The target is the bacterial ribonuclease VapC. Its binding site combines helices bearing hydrophobic side chains with neighbouring loops that carry both acidic and basic residues.

Target sequence: MPWLLDTNVLSELRRPRPDPRVIAFVSSCPLDELYVSTVVFAEIRFGIALVQDAALRADLNAWLENTIRPMFTGRVLDMTEDVMLRWRLLIEEGRKVGRTYSQPDLMIAATAHEHNLTLVTRNVRDFAELGLTLLNPWQ

Starting nanobody (VHH) sequence: QLQLVESGGGLVQAGGSMRLSCAASGTISRAIVGWHRQAPGKQRELVAKIGEDIIYVDDSVKGRFTISRDNTKNTVYLQMNSLKVEDTAVYYCAANVLSGGLTTYWGQGTQVTVSS

In silico complex, binder last:
């Protein structure tokens, strides 16, 4: 089953001692079943830009460029017109249930919907009631 | 800890062929393994990579370079044909693995020099 990884999964796997349950999940997957969104890359780049320690910022940029991008070439999903239409429809669905979602979360959700992917995230509550299949590898 | 050892580099005349090998100290069957190169005064660039169901070859070498792997030998190959002087660089092997999280291992590099 193909998987869309949220930012918090990638961040966890960069830590010196990642949660063993997250490692076990990722290690059980064929690499070609793991996808990421350009929204996640944008969030990572934004977070790196805020880091004031130049050495840490350089290490994080090296991780993105030398570990993450090569790992996911061909499996980085863009905000295409169809994904953006899905995103717009999800805004309407959130309105109907009275939920407030962040825009990056809705864009990630739209990507998962359009490509029929299971979203892998620690923050399953942030995606509740969007009609997604969710997996929390910390559980 | 995965170790990568490149071999096969050297001097070759333009128009010639060369095969680089990247031997891994452990299994790479579930890894993405890539060849990168760095010419003098230039930034390191991805040349080609191979994973379970993916192959990427950079446009600058497409049709001339082929990447392949032998999982039984834990080895990835870069076949370089129709070599040009601008292919002169240090070639590095890199492996991205998932078994302990997201980890990248780099080889020491092998020099390829293409003479006119």
């Amino acid at each position: 089953m193909p998987w869309l990884l949220d930012t918090n999964v990638l961040s966890e796997l960069r830590r010196p001692r990642p949660d063993p349950r997250v490692i076990a999940f990722v290690s059980s997957c064929p690499l070609d079943e793991l996808y990421v969104s350009t929204v996640v890359f944008a969030e990572i780049r934004f977070g790196i830009a805020l880091v004031q320690d130049a050495a840490l910022r350089a290490d994080l940029n090296a991780w993105l460029e030398n570990t993450i991008r090569p790992m996911f070439t061909g499996r980085v999903l863009d905000m295409t017109e169809d994904v953006m239409l899905r995103w717009r429809l999800l805004i309407e669905e959130g309105r109907k249930v009275g939920r407030t979602y962040s825009q990056p979360d809705l864009m990630i959700a739209a990507t998962a919907h359009e490509h029929n992917l299971t979203l892998v995230t620690r923050n399953v509550r942030d995606f509740a009631e969007l009609g997604l299949t969710l997996l929390n590898p910390w559980q | 800890q995965l170790q990568l050892v490149e071999s096969g580099g050297g001097l070759v005349q333009a128009g010639g062929s060369m095969r680089l090998s990247c031997a891994a100290s452990g299994t790479i069957s579930r890894a993405i393994v890539g060849w990168h190169r760095q010419a003098p005064g230039k930034q390191r660039e991805l040349v080609a990579k191979i994973g379970e169901d993916i192959i990427y070859v950079d446009d600058s070498v497409k049709g001339r370079f082929t990447i392949s792997r032998d999982n039984t030998k834990n080895t990835v190959y870069l076949q370089m044909n129709s070599l040009k002087v601008e292919d002169t660089a240090v070639y590095y092997c890199a492996a991205n693995v998932l078994s302990g999280g997201l980890t990248t291992y780099w080889g020491q590099g092998t020099q390829v020099t293409v003479s006119s």

All structures are computed rather than measured, as is every verdict on whether binding rises, falls or holds. Residues are numbered sequentially along each chain, not by an antibody scheme. Every substitution is in the binder, and each variant is compared with its parent, the best design so far.

## Variant 1: p.Leu102Arg

Leu102 in CDR3 rests against target Leu13, Ile68 and Met71. What does arginine do here?

Prediction: The modelled interaction gets weaker, and the parent stays. No reliable pose emerges, but burying a charge in this hydrophobic patch is probably costly.

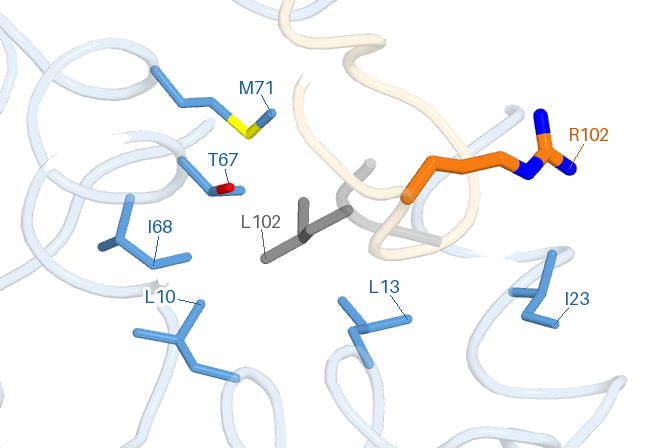
The p.Leu102Arg variant is laid onto the parent's pose, with the old side chain gray, the new one orange and target residues, including Leu13, Ile68 and Met71, blue. Only one of the repeated predictions is pictured each time, with dashes for its possible hydrogen bonds; the text follows the consensus of the predictions, so the two can differ.

## Variant 2: p.Ser99Leu

Ser99 in CDR3 only grazes target Ser27. How does a larger, hydrophobic leucine fare?

Prediction: Leucine weakens the modelled interaction and is dropped. The variant cannot be placed with confidence, and serine's slight contact does not explain the loss.

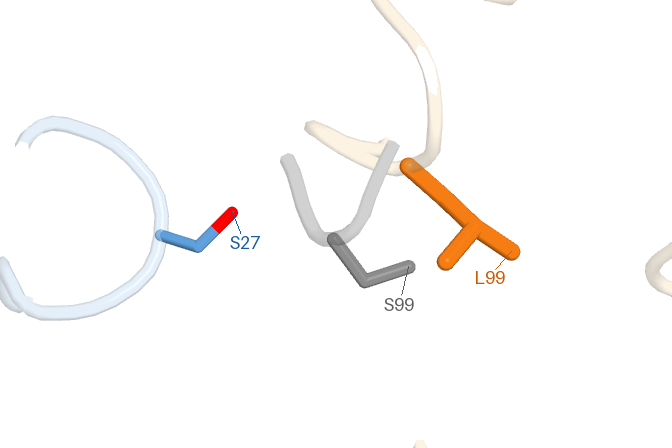
Substitution p.Ser99Leu is shown beside target Ser27.

## Variant 3: p.Asn96Tyr

Asn96 in CDR3 lies against target Met71. What follows when it becomes tyrosine?

Prediction: The modelled interaction is weaker, so the parent keeps asparagine. Without a dependable pose, the cause remains unclear.

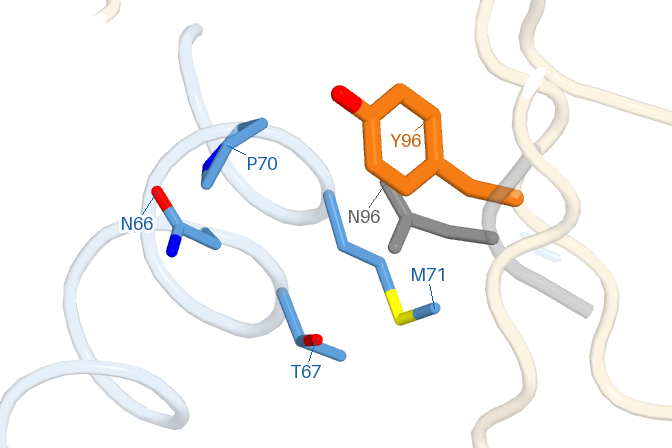
Substitution p.Asn96Tyr appears with target Asn66, Thr67, Pro70 and Met71.

## Variant 4: p.Glu52Tyr + p.Leu98Thr

Glu52 in CDR2 hydrogen-bonds to the backbone of target Leu31 and sits near the like-charged Asp32. Leu98 in CDR3 touches target Val26, Leu31 and Met71, while its backbone bonds to Ser27. What happens when both change?

Prediction: The pair gives a weaker modelled interaction and is set aside. The pose is uncertain. Threonine may sacrifice hydrophobic packing, but neither substitution can be blamed alone.

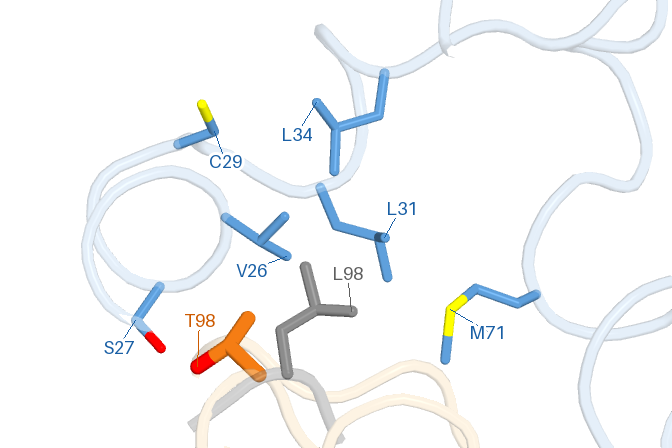
Substitution p.Leu98Thr is overlaid on the parent's pose near target Val26, Ser27, Leu31 and Met71.

## Variant 5: p.Asp53Arg

Asp53 in CDR2 presses against target Asp32, another negative residue. What does reversing the binder's charge do?

Prediction: The modelled interaction gets stronger, and this variant becomes the parent. Arg53 forms a salt bridge with target Glu33 and touches Pro30, while the backbone of binder residues 52 to 54 hydrogen-bonds to target Asp32. Binder Leu98 and Leu102 lose contact with target Leu31 and Ile68, respectively. Relief of charge repulsion plausibly lets CDR2 settle against the acidic loop.

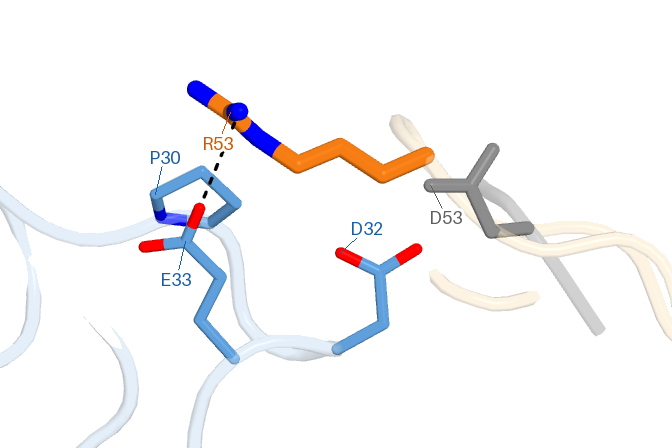
Substitution p.Asp53Arg is shown with target Pro30, Asp32 and Glu33.

## Variant 6: p.Ile32Val + p.Glu52Arg

Ile32 in CDR1 contacts target Leu31 and Asp32. Binder Glu52 now touches target Pro30 and bonds through its backbone to Asp32. How do valine and arginine compare?

Prediction: The modelled interaction becomes far weaker, and neither is kept. No trustworthy pose is available. Reduced packing at binder position 32, a disturbed CDR2 or both could be responsible.

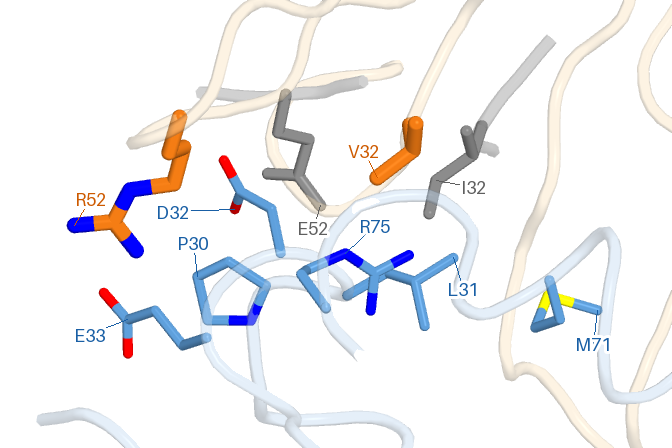
Substitutions p.Ile32Val + p.Glu52Arg appear near target Pro30, Leu31, Asp32 and Met71.

## Variant 7: p.Asn96Tyr

In the parent carrying Arg53, binder Asn96 still touches target Met71. What does tyrosine do in this setting?

Prediction: A far stronger modelled interaction makes this the new parent. Tyr96 spreads across target Thr67, Pro70 and Met71. Binder Ile32, His36 and Tyr56 gain contacts with target Met71, Pro70 and Thr73, respectively, although binder Leu102 and Thr104 give up some of theirs.

Only Arg53 distinguishes this design from variant 3. The ring therefore seems to pay off only once CDR2 is well seated, a reminder that a substitution's effect depends on its background.

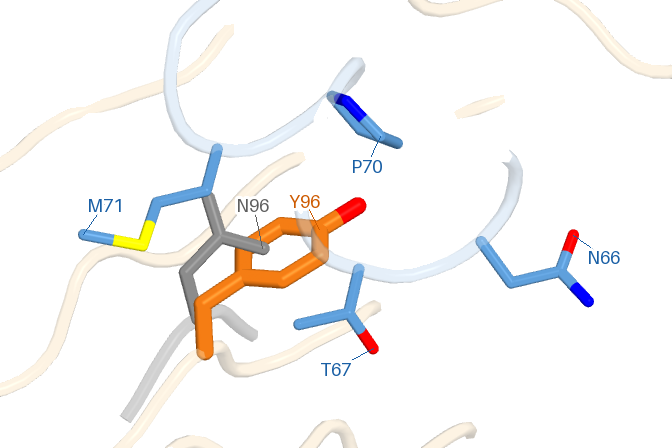
Substitution p.Asn96Tyr is drawn beside target Asn66, Thr67, Pro70 and Met71.

## Variant 8: p.Glu52Leu + p.Thr104Asn

Binder Glu52 meets target Pro30 and Asp32, and Thr104 in CDR3 hydrogen-bonds to target Thr67. What comes of replacing them with leucine and asparagine?

Prediction: Together they weaken the modelled interaction greatly, and the parent stands. The binder has no convincing placement. Either set of contacts may be disrupted, and the effects cannot be separated.

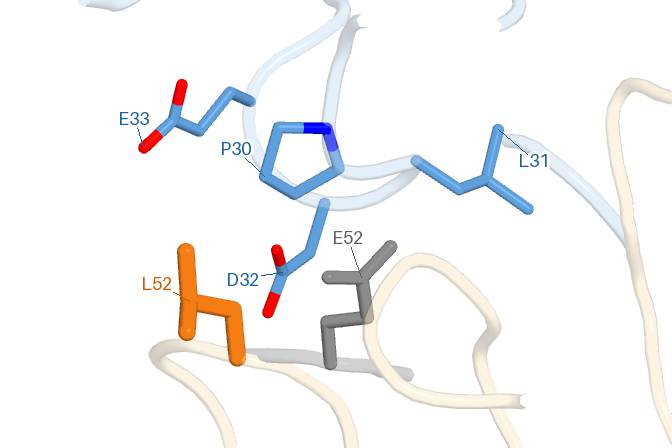
Substitution p.Glu52Leu is shown with target Pro30, Leu31, Asp32 and Glu33.

## Variant 9: p.Leu102Phe

Binder Leu102 touches target Thr67 and Met71 and shares a backbone hydrogen bond with Leu13. How does an aromatic side chain fare?

Prediction: The modelled interaction is much weaker, so leucine stays. Phe102 reaches target Leu10, Leu13, Val26, Ile68, Met71 and Phe72, but the backbone bond is gone and binder Ile32 leaves target Met71. The bulkier ring may shift the binder, so touching more residues need not mean a better fit.

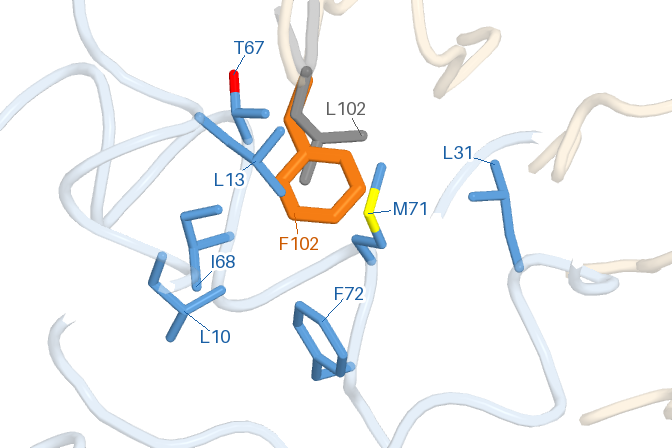
Substitution p.Leu102Phe appears among target Leu10, Leu13, Ile68, Met71 and Phe72.

## Variant 10: p.Tyr56Phe

Tyr56 in CDR2 leans on target Thr73. What does removing its hydroxyl do?

Prediction: The modelled interaction is essentially unchanged, and the parent is retained. Phe56 keeps the same contact, suggesting that the hydroxyl adds little. Binder Leu102 gains packing with target Leu13, and binder Thr104 a bond to the backbone of target Asn66, without net benefit.

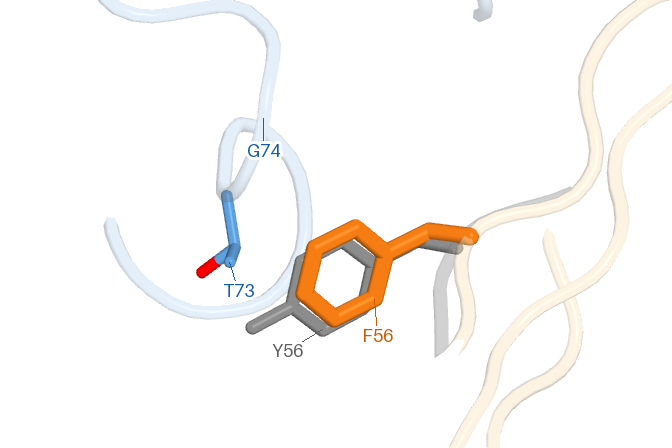
Substitution p.Tyr56Phe is shown beside target Thr73 and Gly74.

## Variant 11: p.Tyr56Phe + p.Gly101Glu

Binder Tyr56 contacts target Thr73, while Gly101 in CDR3 brushes target Leu13, Pro18 and Ile23. What if glutamate accompanies the phenylalanine?

Prediction: The modelled interaction weakens sharply, and the pair is discarded. Phe56 still meets target Thr73, and Glu101 only skims target Leu13 and Arg15. Binder Leu102 loses its backbone bond to target Leu13, and binder Ile32 and Leu98 lose some packing. Since Phe56 alone is neutral, glutamate is the likely cause, perhaps because the loop needs glycine's small size or flexibility.

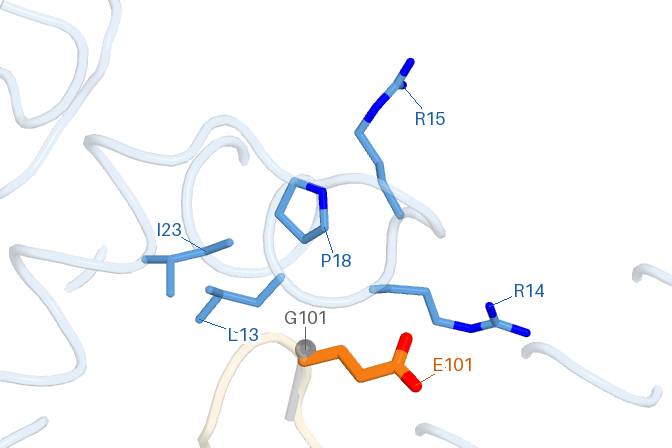
Substitution p.Gly101Glu appears with target Leu13, Arg15, Pro18 and Ile23.

## Variant 12: p.Ile54Arg + p.Thr104Ser

Ile54 in CDR2 touches target Asp32 and bonds to it through the binder's backbone. Binder Thr104 hydrogen-bonds to target Thr67. What do arginine and serine bring?

Prediction: The modelled interaction strengthens, and both substitutions pass into the new parent. Arg54 adds hydrogen bonds to target Tyr35 and the Asp32 backbone. Ser104 keeps the bond to target Thr67, packs against it and bonds to the Asn66 backbone. Binder Leu102 gains contacts with target Leu13, Trp63 and Ile68. This comparison alone cannot say which substitution matters.

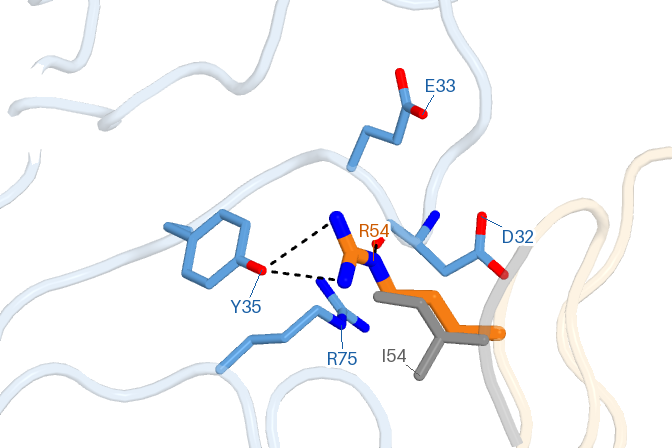
Substitution p.Ile54Arg is drawn with target Asp32, Glu33, Tyr35 and Arg75.

## Variant 13: p.Arg54Ile

Binder Arg54 touches and hydrogen-bonds to target Asp32 and Tyr35. What happens if isoleucine returns while Ser104 stays?

Prediction: The modelled interaction holds about level, and the parent keeps Arg54. Ile54 retains packing and its backbone bond with target Asp32. Arginine's extra bonds thus appear dispensable, pointing to Ser104 as the main source of the preceding gain, possibly by letting CDR3 sit closer.

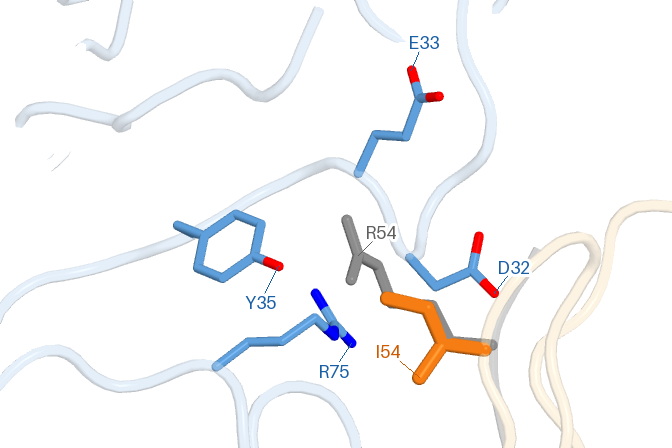
Substitution p.Arg54Ile is shown near target Asp32, Glu33, Tyr35 and Arg75.

## Variant 14: p.Arg53Val

Binder Arg53 touches target Pro30, forms a salt bridge with Glu33 and bonds through its backbone to Asp32. How does uncharged valine compare?

Prediction: There is little change in the modelled interaction, and Arg53 stays. Val53 preserves the packing and backbone bond without the salt bridge. The gain in variant 5 therefore probably owes more to removing aspartate than to adding a positive charge.

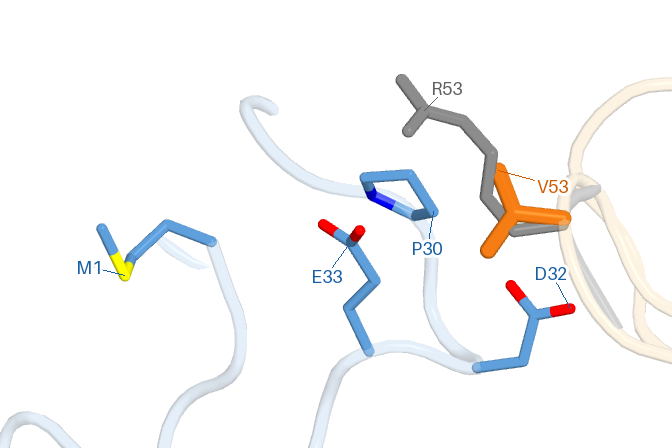
Substitution p.Arg53Val appears beside target Pro30, Asp32 and Glu33.

## Variant 15: p.Ile32Lys + p.Tyr96Trp

Binder Ile32 contacts target Leu31, Asp32 and Met71, and binder Tyr96 covers target Thr67, Pro70 and Met71. What do lysine and tryptophan do together?

Prediction: The result is a far weaker modelled interaction, and neither is kept. Trp96 retains the packing and bonds to the backbone of target Thr67. Lys32 bonds to the backbone of target Met71, but leaves Leu31 and approaches the positive Arg75. Binder Arg30, Lys49 and Glu52 lose hydrogen bonds. Charge repulsion, added bulk or both may be responsible.

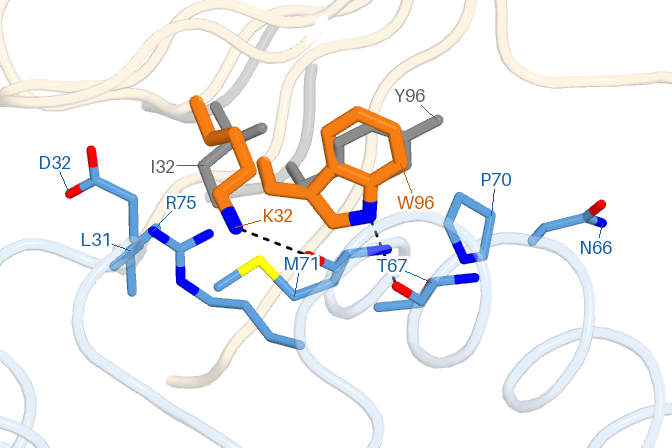
Substitutions p.Ile32Lys + p.Tyr96Trp are shown with target Leu31, Asp32, Thr67, Pro70, Met71 and Arg75.

## The best design

Variant 12 is the best overall, carrying p.Asp53Arg + p.Ile54Arg + p.Asn96Tyr + p.Thr104Ser. Its modelled interaction is far stronger than the starting design's, and its interface is predicted with confidence.

Final sequence: QLQLVESGGGLVQAGGSMRLSCAASGTISRAIVGWHRQAPGKQRELVAKIGERRIYVDDSVKGRFTISRDNTKNTVYLQMNSLKVEDTAVYYCAAYVLSGGLTSYWGQGTQVTVSS

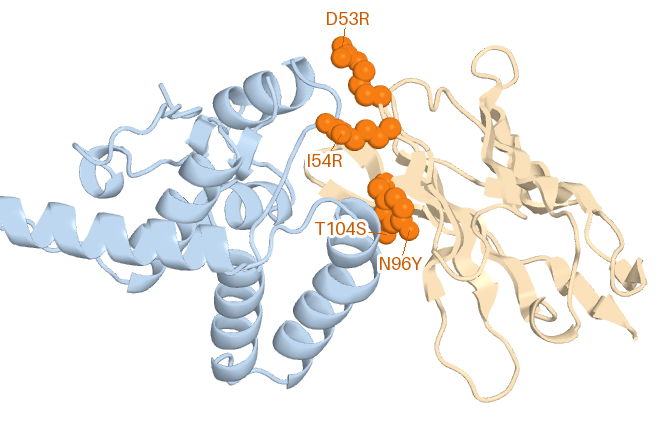
The whole final complex shows the target in pale blue and the binder in pale orange, with side chains that differ from the start as orange spheres.

## What this target wants

Against the target's acidic Asp32 and Glu33, the predictions favor backbone hydrogen bonds from CDR2 to Asp32 and no negative charge at binder position 53. Arginine or valine serves there, and arginine or isoleucine at 54. With CDR2 seated, they favor tyrosine at binder position 96, covering target Thr67, Pro70 and Met71. They also favor leucine at binder position 102 in the hydrophobic patch and, apparently, a small serine at 104. Either tyrosine or phenylalanine suits position 56.

The predictions argue against arginine or phenylalanine at binder position 102, leucine at 99 and glutamate at 101. Binder Ile32, Glu52 and Leu98 are prudent to keep, although they change only in paired substitutions, so their individual importance remains uncertain.